# Nanobody variants against a Chitinophagales SCO family protein

Target, an SCO family protein from Chitinophagales: MMNRQFYSRAVALLILLGFPLGFFFYYKQKIDALPHQAKTVQTFWNTPYFKYQTQNGDSLSADDLKGFIYVADFIYTNCGSMCPNLSKTMSDIETNFTDNQKLKLVSFSVDPERDSVPALKQYAARFGARDGKWYFLRGQKDSVLRMAEEGFKLPVVANDHPMAGDEFAHSERIVLVDANGMIRGFYNGFEKDRVDSLNNNIAKLLVELQGTLPL

Starting nanobody, numbered sequentially: QVQLVESGGGMVQPGGSLRLSCAASGFTFSDYWMSWVRRAPGKGPEWVSTIASKTGNPYYADSVKGRFTISRDNAKNTLYLQMNSLKPEDTALYYCARLGTDGDPYSPKGYWGQGTQVTVSS

Predicted starting complex, target first:
């Protein structure tokens, strides 16, 4: 009889400790099994629809980019150090593919209140952007942030220290999009081996755009 | 009419070298990006290397990087692939390709040669 109460308390302790520990190790194992942040050339999902104003005052839509391979990033012109460095990487990509009409570049502004058409034009000129090859897009702030987070699945977060002119962090990621509007990868724009991989994957997609071999 | 004629294939032992050539005619060679694509027996086409028209920047598949060198001679309208440290898995029919660079996003004007066979075996 007294041993029954002891066994009941022992069983309760095993359940009380075993379930939390089992859940912790199960959840830890699932988290450890999640893919690393590194993205290779694969088929992901379609880009969201967008239509935004360019640095030249006209508009560009996702449909206008069908038939072109493009790389995309998210920036704002009053960004401290990271946006200029990411835009330098984009400028190097533009230069590498300067003589290929099938590669485009797209930079989305997340700060339309300060990133006016003239401001984007000046920023574009700073990095040597060529008309018809590298587009800087502005739209309504909430629309662009929603597109980035929900459509591209990129973290574009508000700065948690609200200083004037530093309200946003941007992703260090450059997105590769194929001619059908399918996302093919995410690349850290600050890591040389990742940028080299991106350039090679652009060249690969340019060949895939050509279609199947005739024989 | 566009013509691409590959040559320089053959049989070689593992660790050997070959140089492929592609003679181009019927278009302004210096205006076009050029590529090598290979097809191993029973497999689909595999991209090998691409070279830019103006900059001459080369691009390589991971499987060949450091072993193969793409180059072009615009004066001779010729594309090259220097293949070193050849492996049995490099055995394939190698095609020269001109990339489509016109503005038609749905009908790129690419052209392929007849291919040259490379066989790497003991």
């Amino acid at each position: 009889m007294m041993n029954r109460q002891f066994y009941s308390r022992a069983v309760a302790l095993l359940i009380l400790l075993g379930f939390p520990l089992g859940f912790f190790f199960y959840y830890k194992q699932k988290i450890d099994a999640l893919p690393h942040q590194a993205k290779t050339v694969q088929t992901f999902w379609n880009t969201p629809y967008f239509k935004y104003q360019t640095q030249n005052g006209d508009s560009l839509s996702a449909d206008d980019l069908k038939g072109f391979i493009y790389v995309a990033d998210f920036i704002y012109t009053n960004c401290g150090s990271m946006c200029p460095n990411l835009s330098k990487t984009m400028s190097d990509i533009e230069t590498n593919f300067t003589d290929n009409q099938k590669l485009k570049l797209v930079s989305f502004s997340v700060d339309p209140e300060r990133d006016s058409v003239p401001a984007l034009k000046q920023y574009a000129a700073r990095f040597g952007a060529r008309d018809g090859k590298w587009y800087f897009l502005r739209g309504q702030k909430d629309s662009v942030l929603r597109m980035a987070e929900e459509g591209f699945k990129l973290p574009v977060v508000a700065n948690d220290h609200p200083m004037a002119g530093d309200e946003f962090a941007h992703s260090e990621r450059i997105v590769l999009v194929d001619a059908n509007g399918m996302i093919r990868g995410f690349y850290n724009g600050f890591e040389k081996d990742r940028v080299d991989s991106l350039n090679n994957n652009i060249a690969k997609l340019l060949v895939e755009l050509q279609g199947t071999l005739p024989l | 009419q566009v013509q691409l004629v590959e040559s320089g294939g053959g049989m070689v032992q593992p660790g050997g070298s070959l140089r492929l050539s592609c003679a181009a005619s019927g278009f302004t060679f210096s205006d076009y990006w050029m590529s090598w694509v290979r097809r191993a027996p029973g497999k689909g086409p595999e991209w090998v290397s691409t070279i830019a028209s103006k900059t001459g920047n080369p691009y390589y598949a991971d499987s060949v990087k450091g072993r193969f060198t793409i180059s072009r001679d615009n004066a001779k309208n010729t594309l090259y692939l220097q293949m070193n440290s050849l492996k049995p898995e490099d055995t394939a029919l190698y095609y020269c390709a001109r990339l489509g660079t016109d503005g038609d996003p749905y009908s790129p004007k690419g052209y392929w040669g007849q291919g040259t066979q490379v066989t790497v075996s003991s």

All structures and binding outcomes here are computational predictions, and none has been measured.

## 1. K54->N/T55->Q

Problem: Is the CDR2 variant K54->N/T55->Q predicted to bind more strongly than the starting nanobody, our template?

Solution: No, more weakly. Binder K54 lies against target D99 and hydrogen-bonds to it through its backbone, while binder T55 only grazes the target. Shortening the lysine may cost that packing, but the variant cannot be placed reliably and either swap could be responsible.

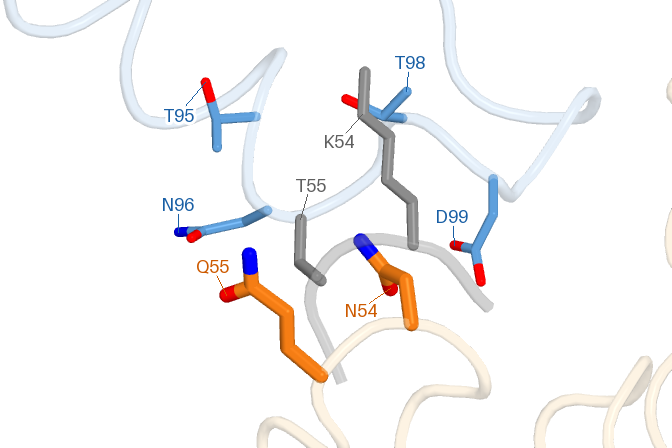
K54->N/T55->Q near target T95, N96, T98 and D99, with old side chains gray, new ones orange and target residues blue. Only one of the repeated predictions is pictured each time, with dashes for its possible hydrogen bonds; the discussion ignores those that don't recur across predictions.

## 2. L99->S/G110->H

Problem: Is L99->S/G110->H, in CDR3, expected to harm binding?

Solution: Yes, severely. Binder L99 rests on target V207, and binder G110 just brushes target Q210. No dependable pose emerges. Serine may forfeit a hydrophobic contact, though histidine could also contribute.

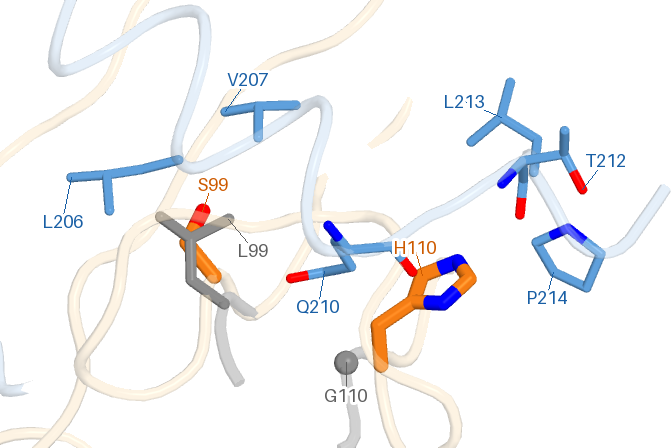
L99->S/G110->H overlaid on the template's pose, near target V207, Q210 and L213.

## 3. A52->S/Y59->L

Problem: In what direction, if any, does A52->S/Y59->L in CDR2 move predicted binding?

Solution: Sharply downward. Binder Y59 spans target F97, N199, N200 and A203 and hydrogen-bonds to the target's N96 backbone, whereas binder A52 hardly reaches target D99. Leucine probably cannot replace the broad ring, but the swaps come together and the resulting pose is uncertain.

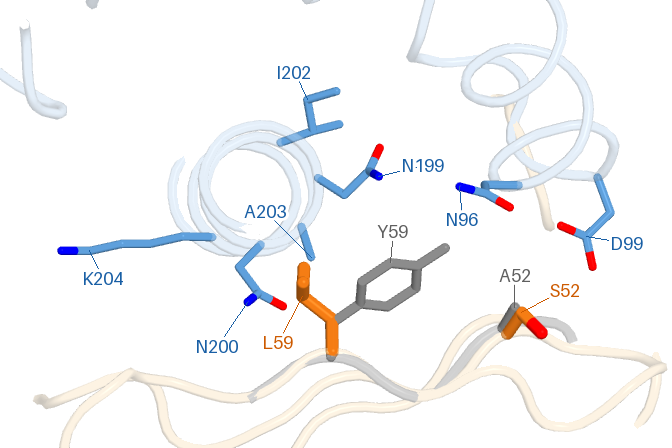
A52->S/Y59->L overlaid on the template's pose, near target N96, D99, N200 and A203.

## 4. L99->F

Problem: Would L99->F in CDR3 leave the nanobody binding any differently from the template?

Solution: Yes, it is predicted to bind far more weakly, with no reliable pose. Phenylalanine is also hydrophobic, so the space beside target V207 seems to require leucine's size and shape.

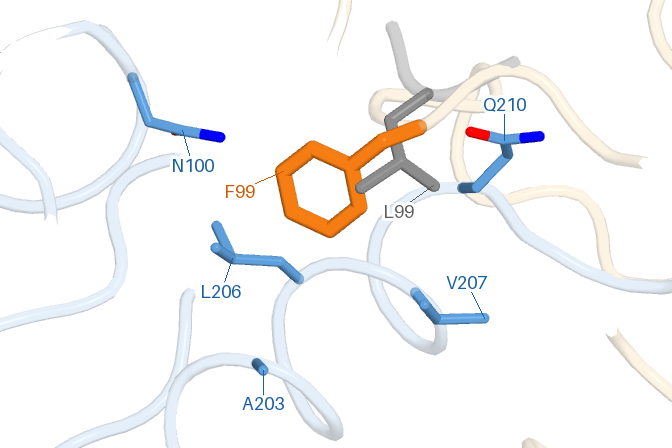
L99->F overlaid on the template's pose, near target L206, V207 and Q210.

## 5. P108->N

Problem: Imagine a variant differing from the template only by P108->N in CDR3. How does its predicted affinity compare?

Solution: It is much higher, and this variant becomes the template. Proline contacts target Q210, while asparagine also reaches target L209. Elsewhere in the loop, binder T101 settles against target N100, and target K102 gains a salt bridge with binder D102 and a hydrogen bond with the binder's S107 backbone.

Removing proline's rigid ring plausibly lets CDR3 fit better. The gain comes despite binder Y59 losing its hydrogen bond to target N96.

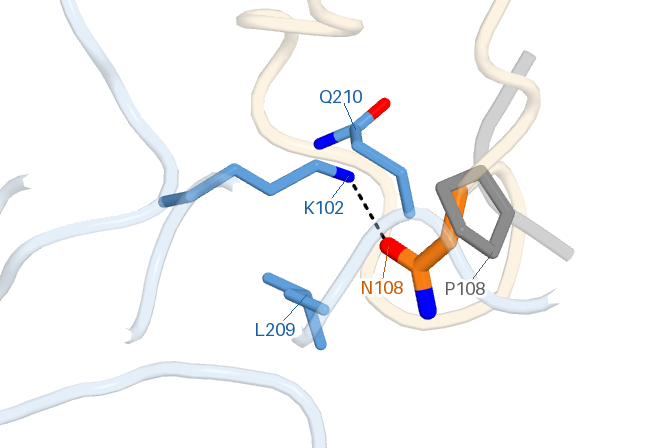
P108->N beside target K102, L209 and Q210.

## 6. S35->G/L99->F

Problem: Does predicted binding get worse or better with S35->G/L99->F, in CDR1 and CDR3?

Solution: Much worse, most likely. Binder L99 now contacts target V207 and Q210, while binder S35 only skims that valine. The variant has no trustworthy pose. Any room that glycine frees apparently fails to rescue phenylalanine.

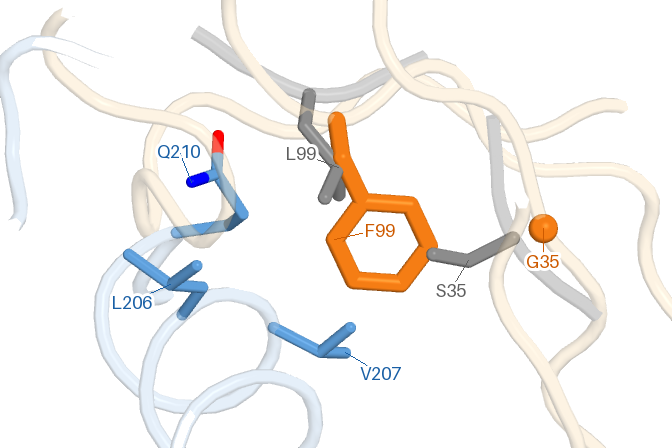
S35->G/L99->F overlaid on the template's pose, near target L206, V207 and Q210.

## 7. D104->R/G110->Q

Problem: Is the CDR3 variant D104->R/G110->Q modelled as a stronger binder than the template?

Solution: Yes, and it becomes the template. Binder position 104 keeps its backbone hydrogen bond to target K102 despite the charge reversal. Where glycine makes little contact, binder Q110 lies against target Q210 and G211 and hydrogen-bonds to the former's backbone. Binder Y106 gains contact with target G67, while binder S107 loses its bond to target K102. Neither swap can be credited alone.

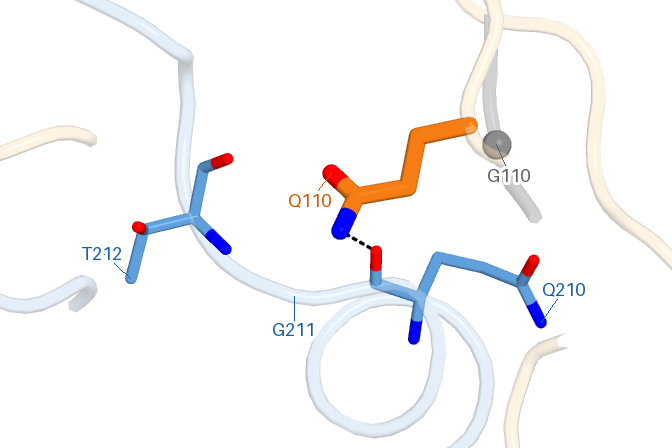
G110->Q beside target Q210, G211 and T212.

## 8. G103->K/P105->Q

Problem: Is G103->K/P105->Q, in CDR3, predicted to be deleterious to binding?

Solution: Yes. Binder P105 sits against target G67 and F68, whereas glutamine finds no lasting contact. The new lysine scarcely meets target K102. Binder T101 loses contacts with target N100 and Q101, and binder D102 loses its salt bridge. Glycine and proline may help shape the loop that positions these neighbours.

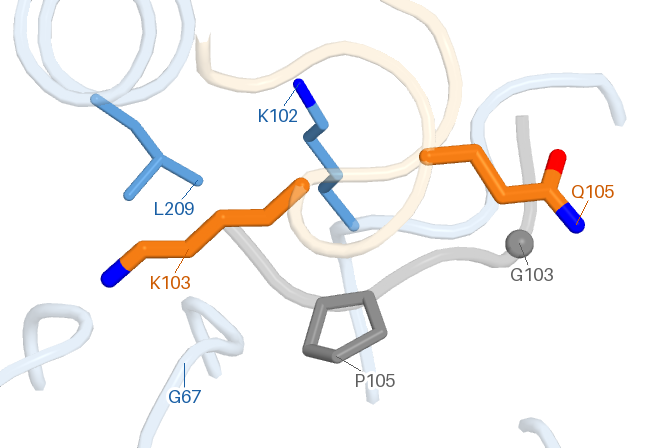
G103->K/P105->Q near target G67, K102 and L209, with the template overlaid on the new pose.

## 9. S53->Y/P105->Y

Problem: Which way, if at all, does S53->Y/P105->Y, in CDR2 and CDR3, shift computed binding?

Solution: Far downward. Binder position 53 trades a hydrogen bond to target D99 for packing. Binder Y105 gives up proline's contacts with target G67 and F68 and merely grazes target K102. The binder's D102 salt bridge disappears, as does its Y106 packing against target K66 and G67. One or both rings may be too bulky.

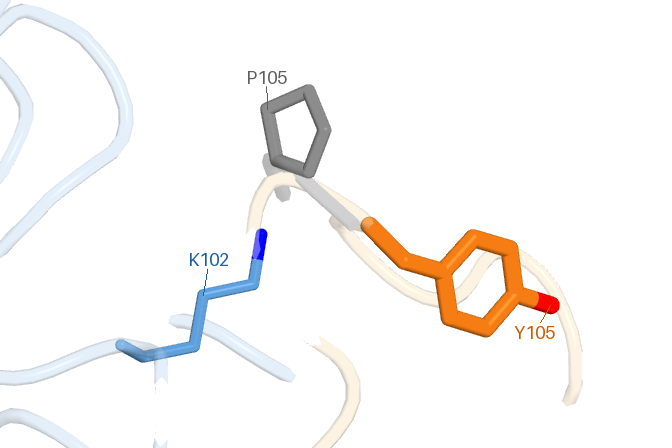
P105->Y near target K102, with the template overlaid on the new pose.

## 10. G100->N/Y106->N

Problem: Would G100->N/Y106->N in CDR3 change how strongly the nanobody is predicted to bind?

Solution: Essentially no, so the template stays. Binder position 100 retains its backbone hydrogen bond to target Q210. Replacing binder Y106 removes contacts with target K66, G67 and A179, but binder S107 bonds to target K102 and binder N108 gains packing against target L209. These changes may offset each other.

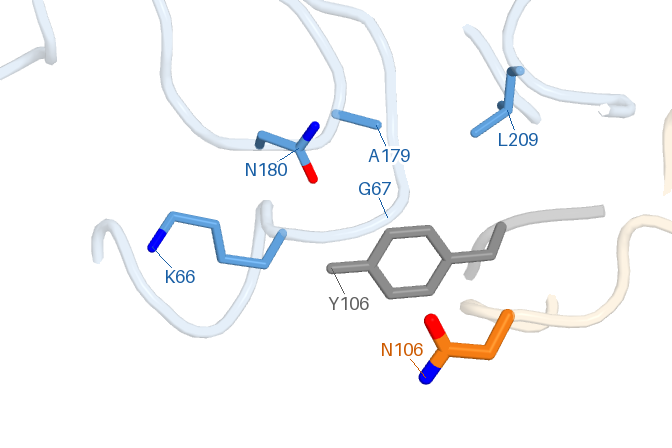
Y106->N near target K66, G67 and A179.

## 11. T101->H/S107->L

Problem: Picture the template with only T101->H/S107->L changed, both in CDR3. How does its expected affinity compare?

Solution: It is much lower. Binder T101 contacts target N100 and pairs backbones with target Q101, while binder S107 lies against target Q210. Both replacements make only glancing contact, and binder Q110 loses its packing against target G211. Larger side chains may keep the loop from seating closely.

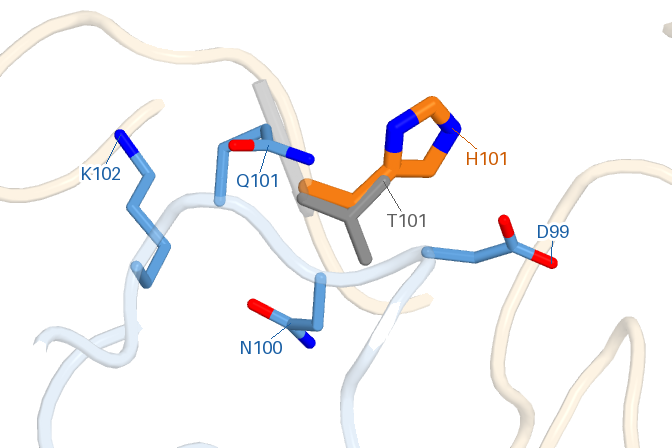
T101->H near target D99, N100, Q101 and K102.

## 12. D102->T

Problem: Does modelled binding get worse or better with D102->T in CDR3?

Solution: Much worse, most likely. Binder D102 holds target K102 through a salt bridge and a backbone hydrogen bond. Neutral threonine cannot form that bridge, and the variant has no dependable pose. This single swap suggests that the charge pair matters.

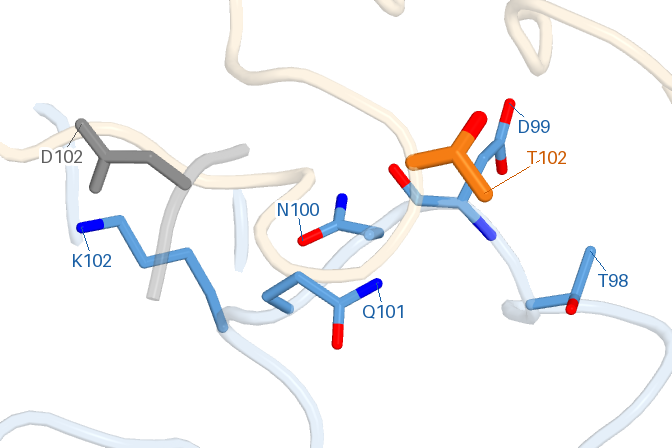
D102->T overlaid on the template's pose, near target N100, Q101 and K102.

## 13. G100->N/Q110->G

Problem: Is the CDR3 variant G100->N/Q110->G predicted to bind more strongly than the template?

Solution: Yes, and it becomes the template. Binder position 100 keeps its backbone bond to target Q210, while restoring glycine at binder position 110 removes the glutamine's hydrogen bond and packing around target Q210 and G211. The contacts do not explain the gain.

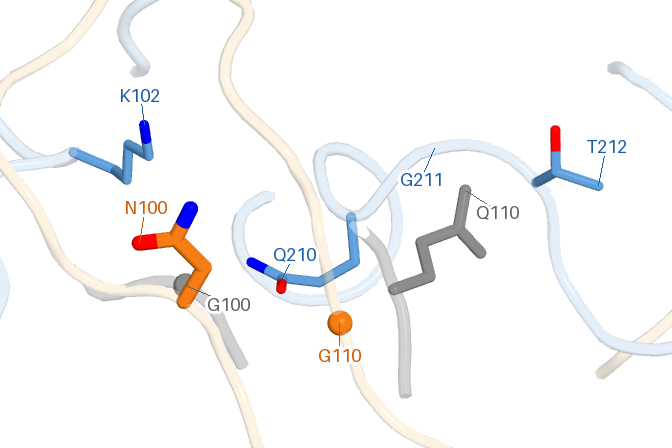
G100->N/Q110->G near target K102, Q210 and G211.

## 14. N108->Y

Problem: Is N108->Y, in CDR3, expected to be deleterious to binding?

Solution: No, it is about neutral, and the template keeps asparagine. Both side chains contact target L209 and Q210, but tyrosine hydrogen-bonds to the backbone of target G67 instead of target L209. Reaching this patch without proline's constraint may matter more than size.

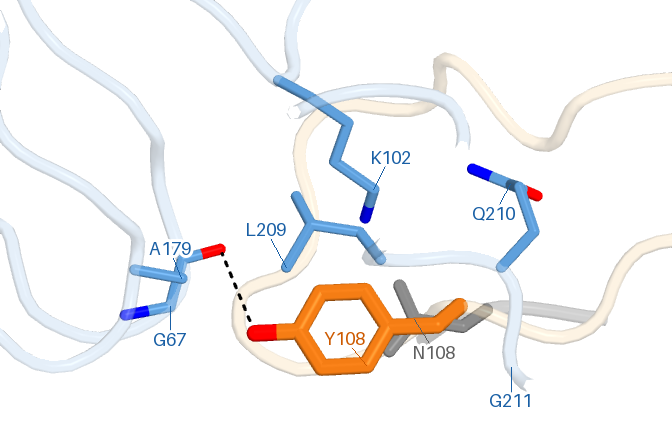
N108->Y beside target G67, L209 and Q210.

## 15. W33->H/K54->Y

Problem: In what direction, if any, does W33->H/K54->Y, in CDR1 and CDR2, move predicted binding?

Solution: Steeply downward. Binder W33 covers target F97, D99 and N100, while the smaller histidine keeps only the last. Binder position 54 shifts from target D99 to target T98. Both positions lose hydrogen bonds to target D99, a plausible cause of the drop.

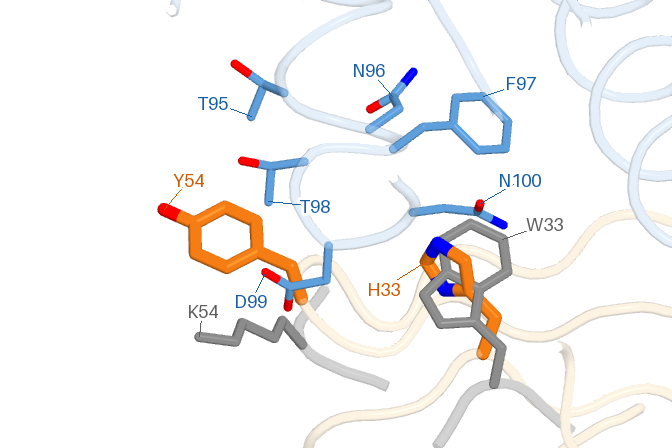
W33->H/K54->Y near target F97, T98, D99 and N100.

## What this target wants

The best design is variant 13, which carries G100->N/D104->R/P108->N and is predicted to bind far better than the start.

Its sequence: QVQLVESGGGMVQPGGSLRLSCAASGFTFSDYWMSWVRRAPGKGPEWVSTIASKTGNPYYADSVKGRFTISRDNAKNTLYLQMNSLKPEDTALYYCARLNTDGRPYSNKGYWGQGTQVTVSS

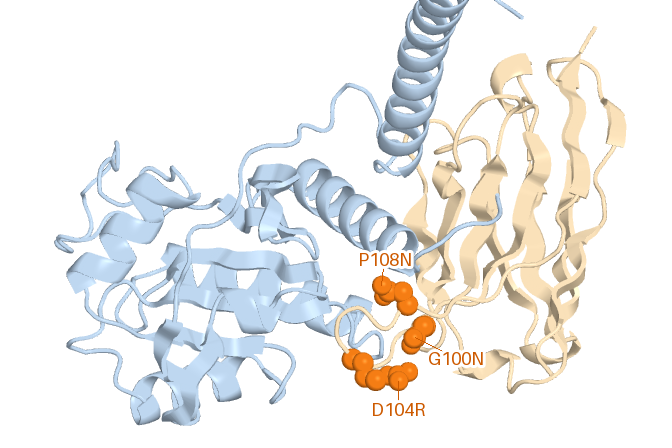
The final complex, with the target pale blue, the binder pale orange and side chains differing from the start as orange spheres.

Along the target's helix from N199 to Q210, the predictions favor keeping the binder's aromatic W47 and Y59, with leucine at 99 and asparagine or tyrosine rather than proline at 108. The binder's framework residues P45, Y95 and W112 cover target L213 and P214, although these, like binder W47, are never varied.

Around target D99, they favor the hydrogen bonds from binder W33, S53 and the K54 backbone. In the binder's CDR3, they favor an acidic D102 facing target K102, a compact T101, and P105 against target G67 and F68.

The clearest swaps to avoid are L99->F and D102->T. Paired swaps also caution, less conclusively, against shrinking binder W33 or Y59 and against adding bulk at binder positions 53, 101, 103, 105 and 107.